The target is a putative Se/S carrier protein-like domain-containing protein from Bacillota.

Target sequence: MSEYIATFHTHLSALLTFEALRGRGMEARMMPVPRALSSSCGTCVRYTAPYACQDLLDRDWEAVYGCRGEDYTCLYTAEEP

Starting minibinder sequence: RSVKEIVRILRKKLREVKEEIEEHERRGDLGEQYRFLRNLYKDLFAAYKITKRRLRREERNNHQ

Co-folded model of the target and the binder:
């Protein structure tokens, strides 16, 4: 199990992703984007999962980071649709 | 996801966030988490208003 942060272009996309992750039984919460990260909206989803769960992210996701405490590594950014 | 479904998700989340805000107020816990919840509610409520307007427009268009 690893920790991730996903960022989004809108609060609605963050909400939809949060609900999808929680619906799959994952530990997830909506929280302010950490100061070390930059995002289009101020809300992200932090979650614990066996993988980054890109398939569960709302289509307007922005980036996914791996987390080790407050150390963040950008793993993925959204491709243009 | 239909506009109707998105409105339902937003309404449910808004109720949940409001309940959390009220719990924080009852406990006197008015710190960073409380401020985050207040801002989240405001932003989700803005999204809800826009989406509900879209739903009303779609329902009118179905009546010719």
């Amino acid at each position: 199990m690893s920790e991730y942060i996903a960022t989004f272009h809108t609060h609605l996309s963050a909400l939809l992703t949060f609900e999808a992750l929680r619906g799959r039984g994952m530990e997830a919460r909506m929280m302010p984007v950490p100061r070390a990260l930059s995002s289009s909206c101020g809300t992200c989803v932090r979650y614990t999962a066996p993988y980054a769960c890109q398939d569960l992210l709302d289509r307007d996701w922005e980036a996914v980071y791996g987390c080790r405490g407050e150390d963040y590594t950008c793993l993925y950014t959204a491709e243009e649709p | 996801r239909s506009v109707k479904e998105i409105v339902r998700i937003l309404r449910k989340k808004l109720r949940e966030v409001k309940e959390e805000i009220e719990e924080h107020e009852r406990r006197g816990d008015l710190g960073e988490q409380y401020r985050f919840l207040r801002n989240l509610y405001k932003d989700l409520f803005a999204a809800y208003k826009i989406t509900k307007r879209r739903l009303r427009r779609e329902e009118r268009n179905n009546h010719q």

The structures and binding effects described here all come from computational prediction, not from measurement.

The first round changes Phe36 to Ile in the binder's second helix. Predicted affinity is far lower, and the starting sequence remains the working design. The phenylalanine ring lies against a target patch made of Met30, Met31, Pro32 and Thr43, whereas the isoleucine variant cannot be placed reliably on the target. Both side chains are hydrophobic, so the likely difference is shape: a short, branched group cannot cover the surface that a broad ring does.

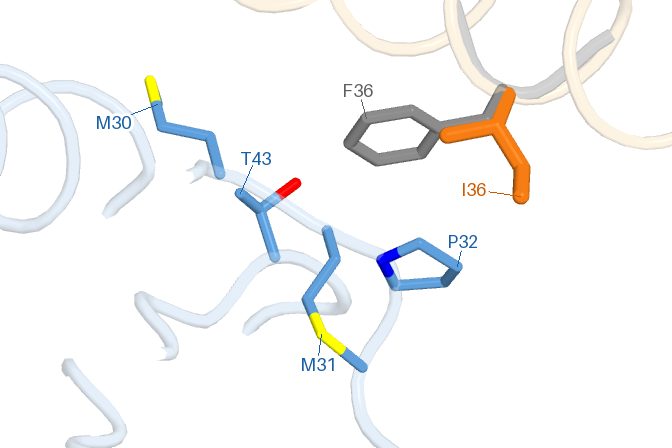
Phe36 to Ile, with the variant laid onto the earlier pose, the old side chain in gray, the new one in orange, and target Met30, Met31, Pro32 and Thr43 in blue. In every panel, a dashed line is a polar contact in that particular model; the discussion ignores those that don't recur across predictions.

One turn along the same helix, the next substitution is Leu40 to Asn. The modelled interface deteriorates sharply. Leucine only grazes target His11, Met30 and Thr43, yet with asparagine no dependable binding arrangement emerges. Such light contacts do not explain so large a loss. Leucine may shield the interface from water or support the helix, and asparagine is poorly suited to either job.

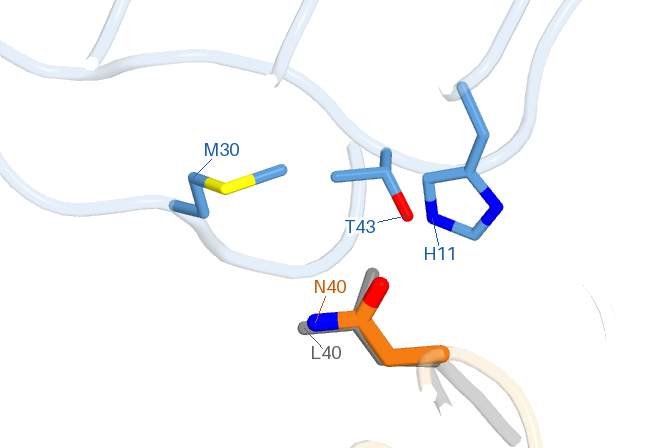
Leu40 to Asn, beside target His11, Met30 and Thr43.

Round three changes Asp43 to Asn, also in the second helix. Predicted affinity is far higher, and this variant becomes the working design. Aspartate both rests against target His11 and forms a hydrogen bond with it; asparagine keeps the contact without the bond. A plausible reading is that stripping water from a charged carboxylate costs more than the hydrogen bond repays, while a neutral amide of similar shape fits at a lower cost.

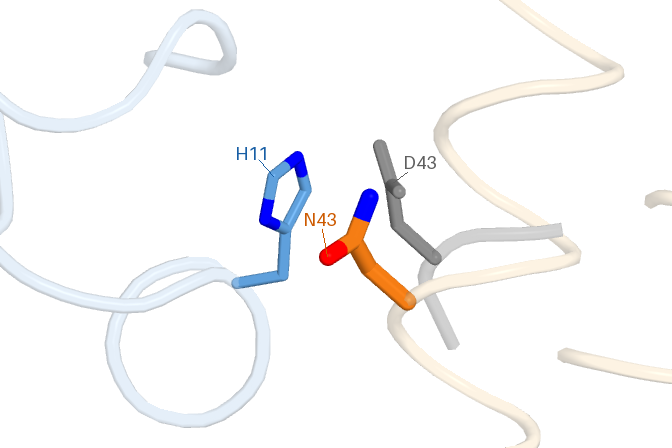
Asp43 to Asn, next to target His11.

Changing Arg35 to Asp in the second helix leaves predicted affinity about the same, and the working design keeps arginine. Neither side chain makes a lasting contact with the target, which probably explains why even a charge reversal matters so little. Elsewhere, binder Ile9 picks up a contact with target Leu16, to no evident benefit.

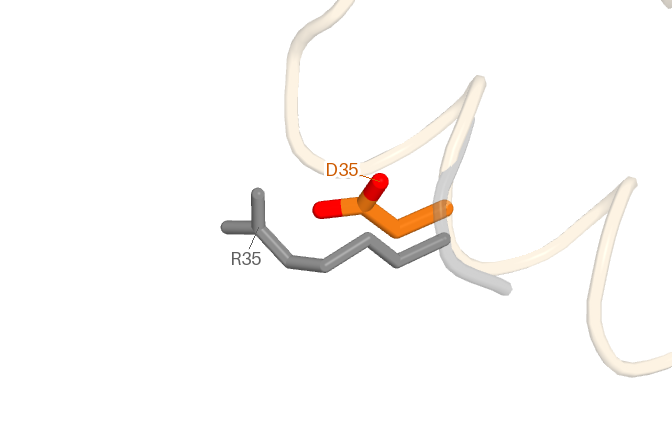
Arg35 to Asp, with no target residue near enough to be drawn.

In the binder's first helix, round five changes Lys13 to Ala. The modelled interface is about as good as before, and the substitution is not kept. Alanine touches target Leu15 just as lysine does, suggesting that this contact needs neither a long chain nor a charge. Nearby, binder Lys12 gains a salt bridge to target Glu19 but also approaches the positive charge of target Arg22, and binder Ile9 trades target Glu19 for Leu16.

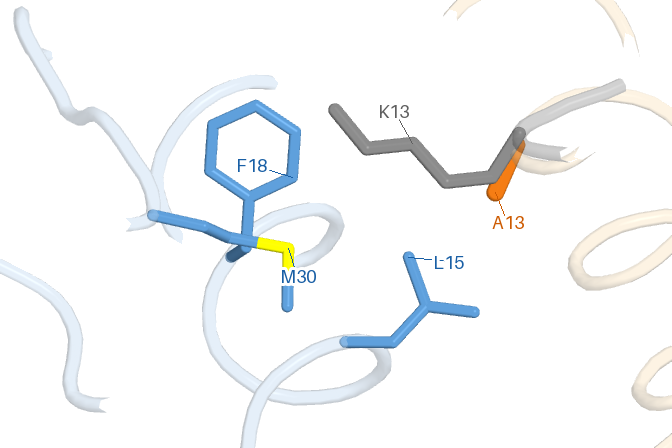
Lys13 to Ala, with target Leu15, Phe18 and Met30.

Round six returns to the second helix with Asn43 to Leu. Predicted affinity is much lower, so asparagine stays. Leucine still lies against target His11, and the first helix even gains some hydrophobic contacts, although binder Lys12 comes near the like-charged target Arg22. The contacts alone offer no clear cause. Comparing aspartate, asparagine and leucine suggests that this spot beside the polar histidine ring favors a side chain that is uncharged but still polar.

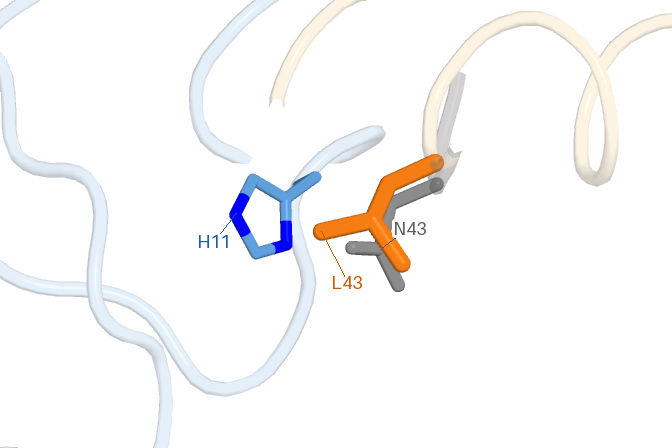
Asn43 to Leu, alongside target His11.

With Lys13 to Glu in the first helix, predicted affinity is essentially unchanged, and lysine is retained. Glutamate keeps the contact with target Leu15 and also reaches target Met30, as does binder Leu40. Binder Ile9 adds a contact with target Leu16, while binder Lys12 again nears target Arg22. Since positive, negative and small neutral residues all fare alike, position 13 seems to contribute little through its charge.

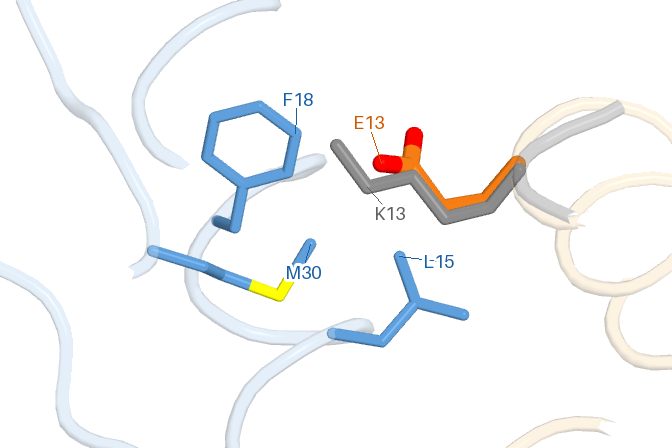
Lys13 to Glu, shown with target Leu15, Phe18 and Met30.

The eighth round changes Ile6 to Arg, early in the first helix. The modelled interface holds roughly level, and the working design stays as it is. Arginine takes over isoleucine's contact with target Leu16, while binder Ile9 loses touch with target Glu19. Arginine's flexible hydrocarbon stem can probably lie along the leucine while its charged tip stays in water.

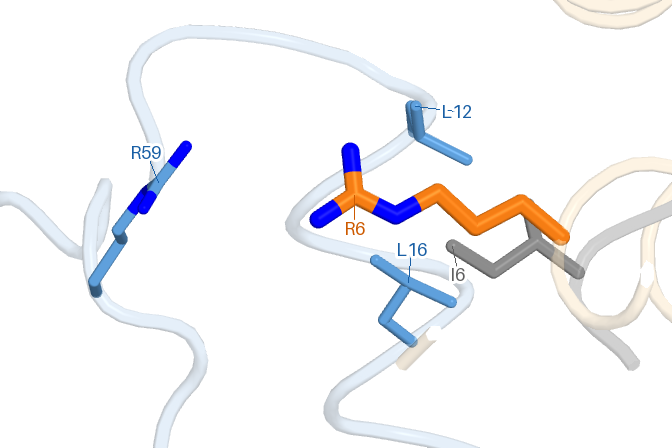
Ile6 to Arg, with target Leu12, Leu16 and Arg59.

Next comes Leu44 to Asp in the second helix, and the modelled interface deteriorates badly. Leucine sits against target His11 and Leu15. Aspartate still touches Leu15 and forms a hydrogen bond to His11, but binder Ile9 loses target Leu15 and binder Phe36 loses target Thr43. Like charges also draw together, binder Lys12 with target Arg22 and binder Glu16 with target Glu19. The hydrogen bond apparently cannot make up for replacing a well-fitted hydrophobic group with a charge.

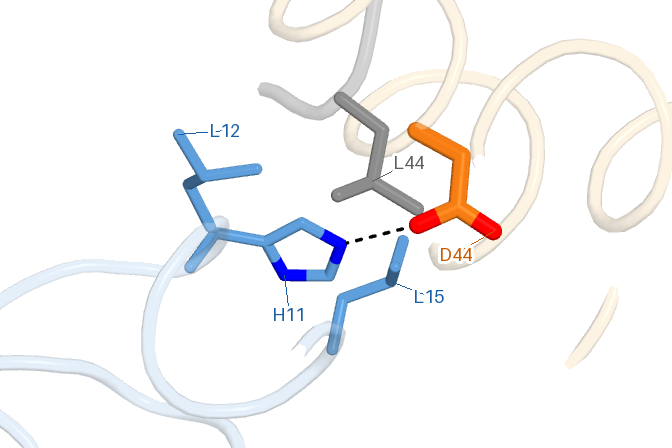
Leu44 to Asp, near target His11, Leu12 and Leu15.

At the same position, round ten changes Leu44 to Met. Predicted affinity is lower, though the drop is smaller than with aspartate, and leucine stays. Methionine preserves the contacts with target His11 and Leu15, and binder Ile6 gains one with target Leu12, so no missing contact accounts for the result. Leucine's compact, branched shape may simply fit better than a longer, more flexible chain.

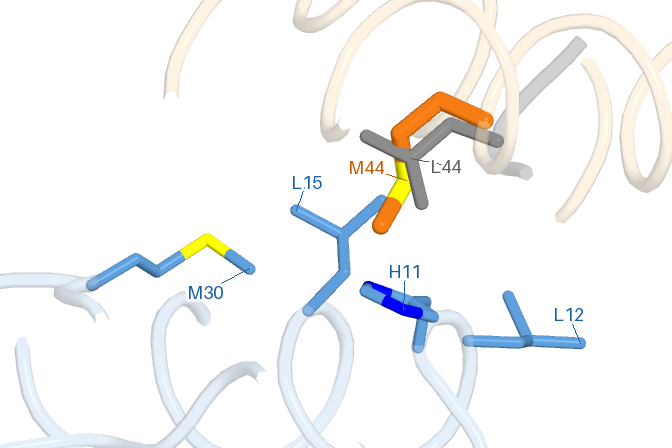
Leu44 to Met, with target His11, Leu12, Leu15 and Met30.

Round eleven changes Ile6 to Trp in the first helix. Predicted affinity is far lower. Isoleucine touches target Leu16, but the tryptophan variant has no well-defined position on the target. Because arginine is tolerated here, length alone is unlikely to be the problem. A wide, rigid ring may be unable to bend out of the way as arginine can.

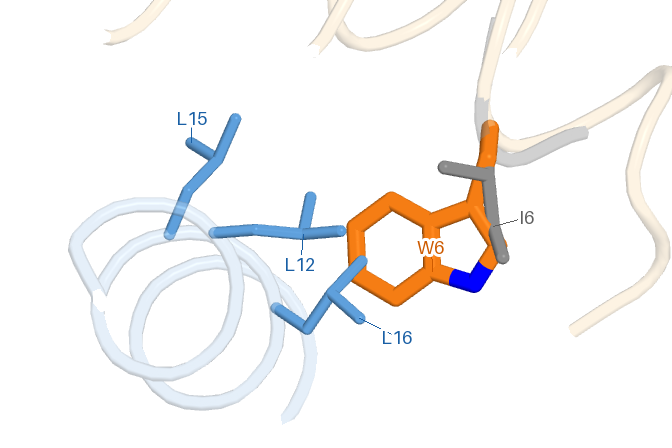
Ile6 to Trp, with the variant overlaid on the earlier pose beside target Leu12, Leu15 and Leu16.

The substitution of Asn39 to Glu in the second helix makes little difference to predicted affinity and is not carried forward. Asparagine only brushes target His11, and glutamate has no persistent partner on the target. Binder Ile6 and Ile9 gain contacts with target Leu12 and Leu16, respectively, without changing the outcome. Position 39 appears to lie at the rim, where a charge can remain in water.

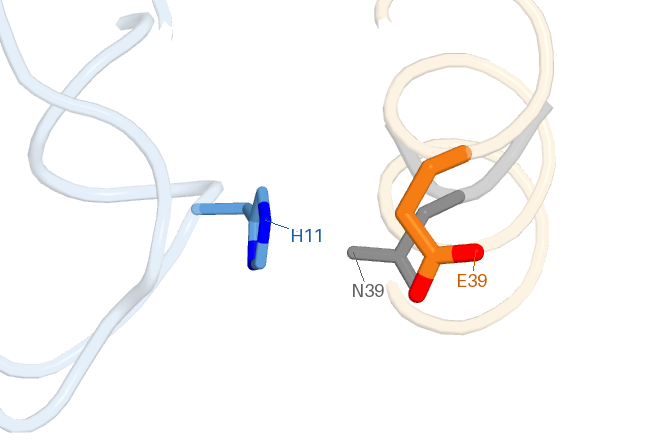
Asn39 to Glu, shown with target His11.

Round thirteen changes Ile9 to Tyr in the first helix, and the modelled interface deteriorates greatly. In the working design, isoleucine lies against Leu15 and Glu19 on a target helix. With tyrosine, the placement of the binder becomes uncertain, so there are no new contacts to interpret. The likely difficulty is that a long aromatic side chain does not fit where the binder and target helices meet.

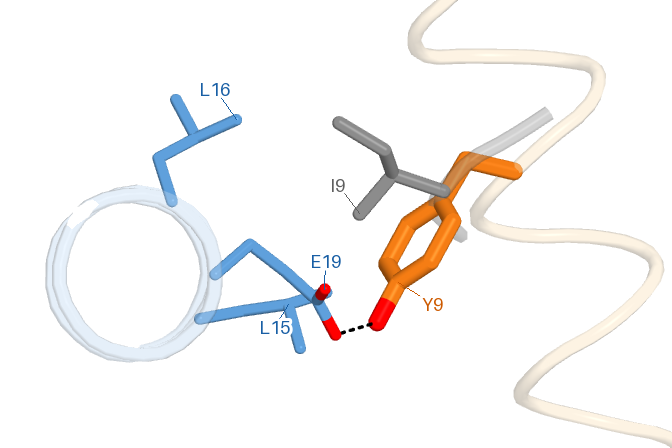
Ile9 to Tyr, beside target Leu15, Leu16 and Glu19.

Round fourteen changes Phe36 to Trp in the second helix. The modelled interface improves, and Trp36 joins Asn43 in the working design. Just before this substitution, phenylalanine contacts target Met31, Pro32 and Thr43. Tryptophan covers target Met30, Met31 and Pro32 and forms a hydrogen bond with Thr43, while binder Ala47 gains a contact with target Leu12. The indole plausibly suits this mixed patch because it offers a broad face to the nonpolar residues and an NH group to the threonine.

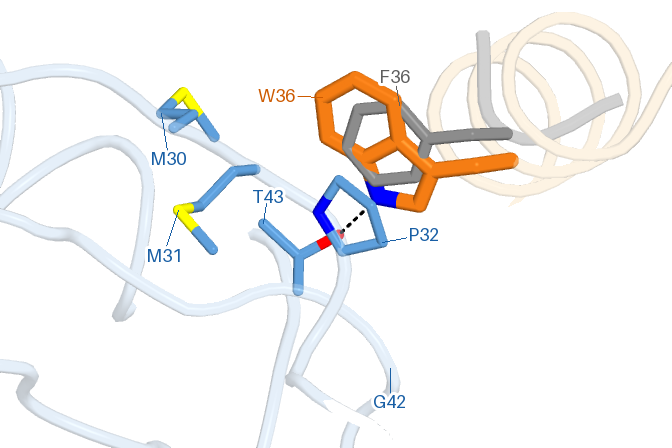
Phe36 to Trp, with target Met30, Met31, Pro32, Gly42 and Thr43.

In the loop at the binder's N terminus, the next substitution is Arg1 to Pro. Predicted affinity hardly moves, and arginine stays. Arg1 forms a hydrogen bond to the backbone of target Leu16, whereas proline makes only glancing contact with that residue. A bond at an exposed chain end is probably worth little, since water can readily take its place.

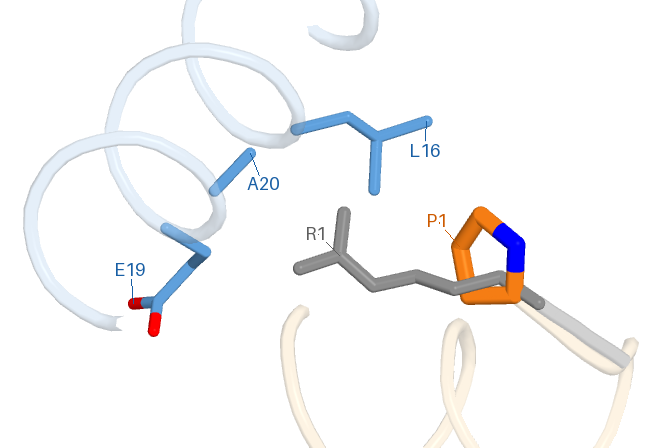
Arg1 to Pro, near target Leu16, Glu19 and Ala20.

Changing Leu44 to Tyr in the second helix gives a much lower predicted affinity. In place of leucine's contacts with target His11 and Leu15, tyrosine meets target Phe18 and forms a hydrogen bond to target Glu19. The binder shifts on the target, and its Ala47 loses target Leu12. The ring seems too large for the space that leucine fills, so its new contacts come at the expense of the original fit.

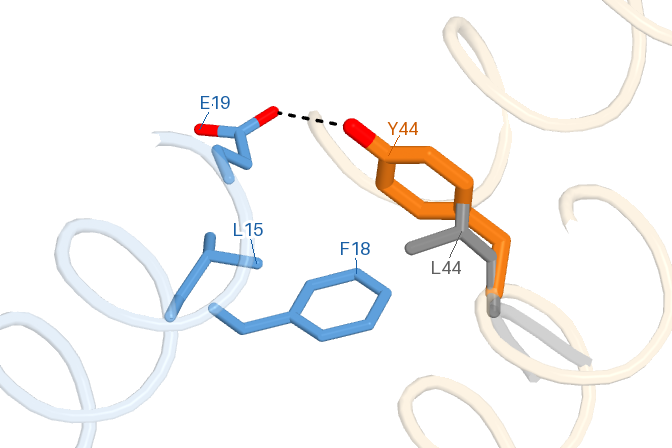
Leu44 to Tyr, with the old binder laid onto the new pose beside target Leu15, Phe18 and Glu19.

Round seventeen changes Leu44 to Trp. The modelled interface deteriorates severely. Tryptophan keeps the contacts with target His11 and Leu15, adds target Met30 and forms a hydrogen bond to the backbone of His11. Binder Lys13 also gains a salt bridge with target Glu19. These gains do not explain the loss, but the series at position 44 suggests a site closely matched to leucine, where extra bulk brings strain.

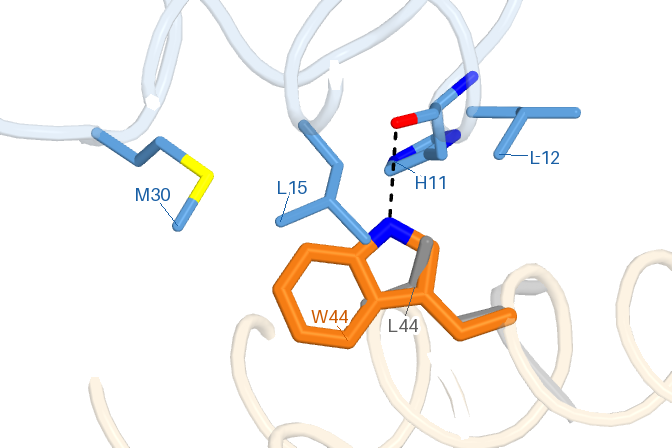
Leu44 to Trp, among target His11, Leu12, Leu15 and Met30.

Round eighteen changes Leu10 to Ala in the first helix. Predicted affinity stays about level, and the working design keeps leucine. Leu10 contacts target Leu12 and Leu15, while alanine only just reaches Leu15. Binder Ile6 gains a contact with target Leu12, which may compensate for the smaller side chain.

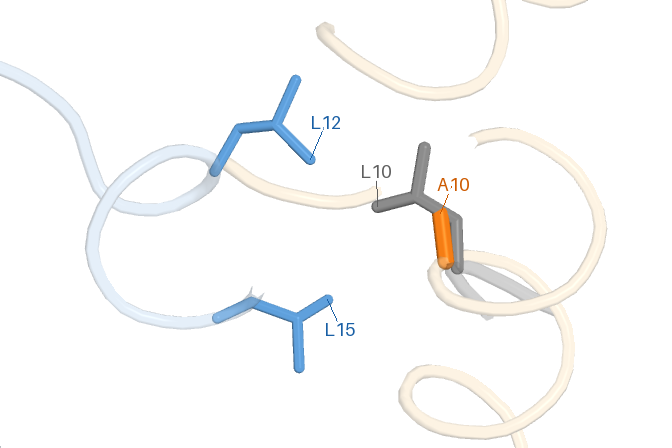
Leu10 to Ala, next to target Leu12 and Leu15.

The best-ranked design in the series carries Asp43 to Asn and Phe36 to Trp. Its predicted affinity is far higher than that of the starting sequence, and its interface is modelled with confidence.

Final sequence: RSVKEIVRILRKKLREVKEEIEEHERRGDLGEQYRWLRNLYKNLFAAYKITKRRLRREERNNHQ

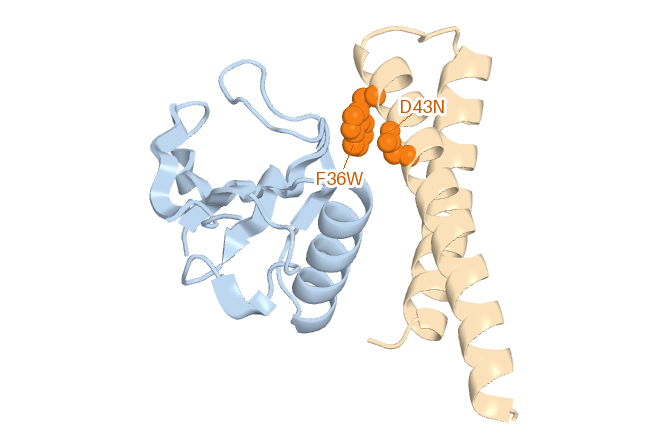
The whole final complex, with the target in pale blue, the binder in pale orange, and the changed side chains, Trp36 and Asn43, as orange spheres.

Against this target, the predictions favor an interface carried mainly by positions 36, 40, 43 and 44 on the binder's second helix. Position 36 does best with a broad aromatic ring over target Met30, Met31 and Pro32, especially tryptophan, which can also form a hydrogen bond to target Thr43. Around target His11, the preference is for leucine over asparagine at position 40, and for neutral, polar asparagine over aspartate or leucine at position 43. At position 44, against target His11 and Leu15, leucine ranks above every alternative tried, even methionine.

The first helix covers target Leu12, Leu15, Leu16 and Glu19. Here the predictions favor isoleucine over tyrosine at binder position 9 and accept either isoleucine or arginine at position 6. Binder positions 1, 10, 13, 35 and 39 tolerate the substitutions tried.

The predictions argue against bulky aromatic rings at positions 6, 9 and 44, a negative charge at 43 or 44, and loss of the ring at 36. They also give no reason to pursue a hydrogen bond to target His11 at the expense of a side chain whose shape and polarity already suit its site.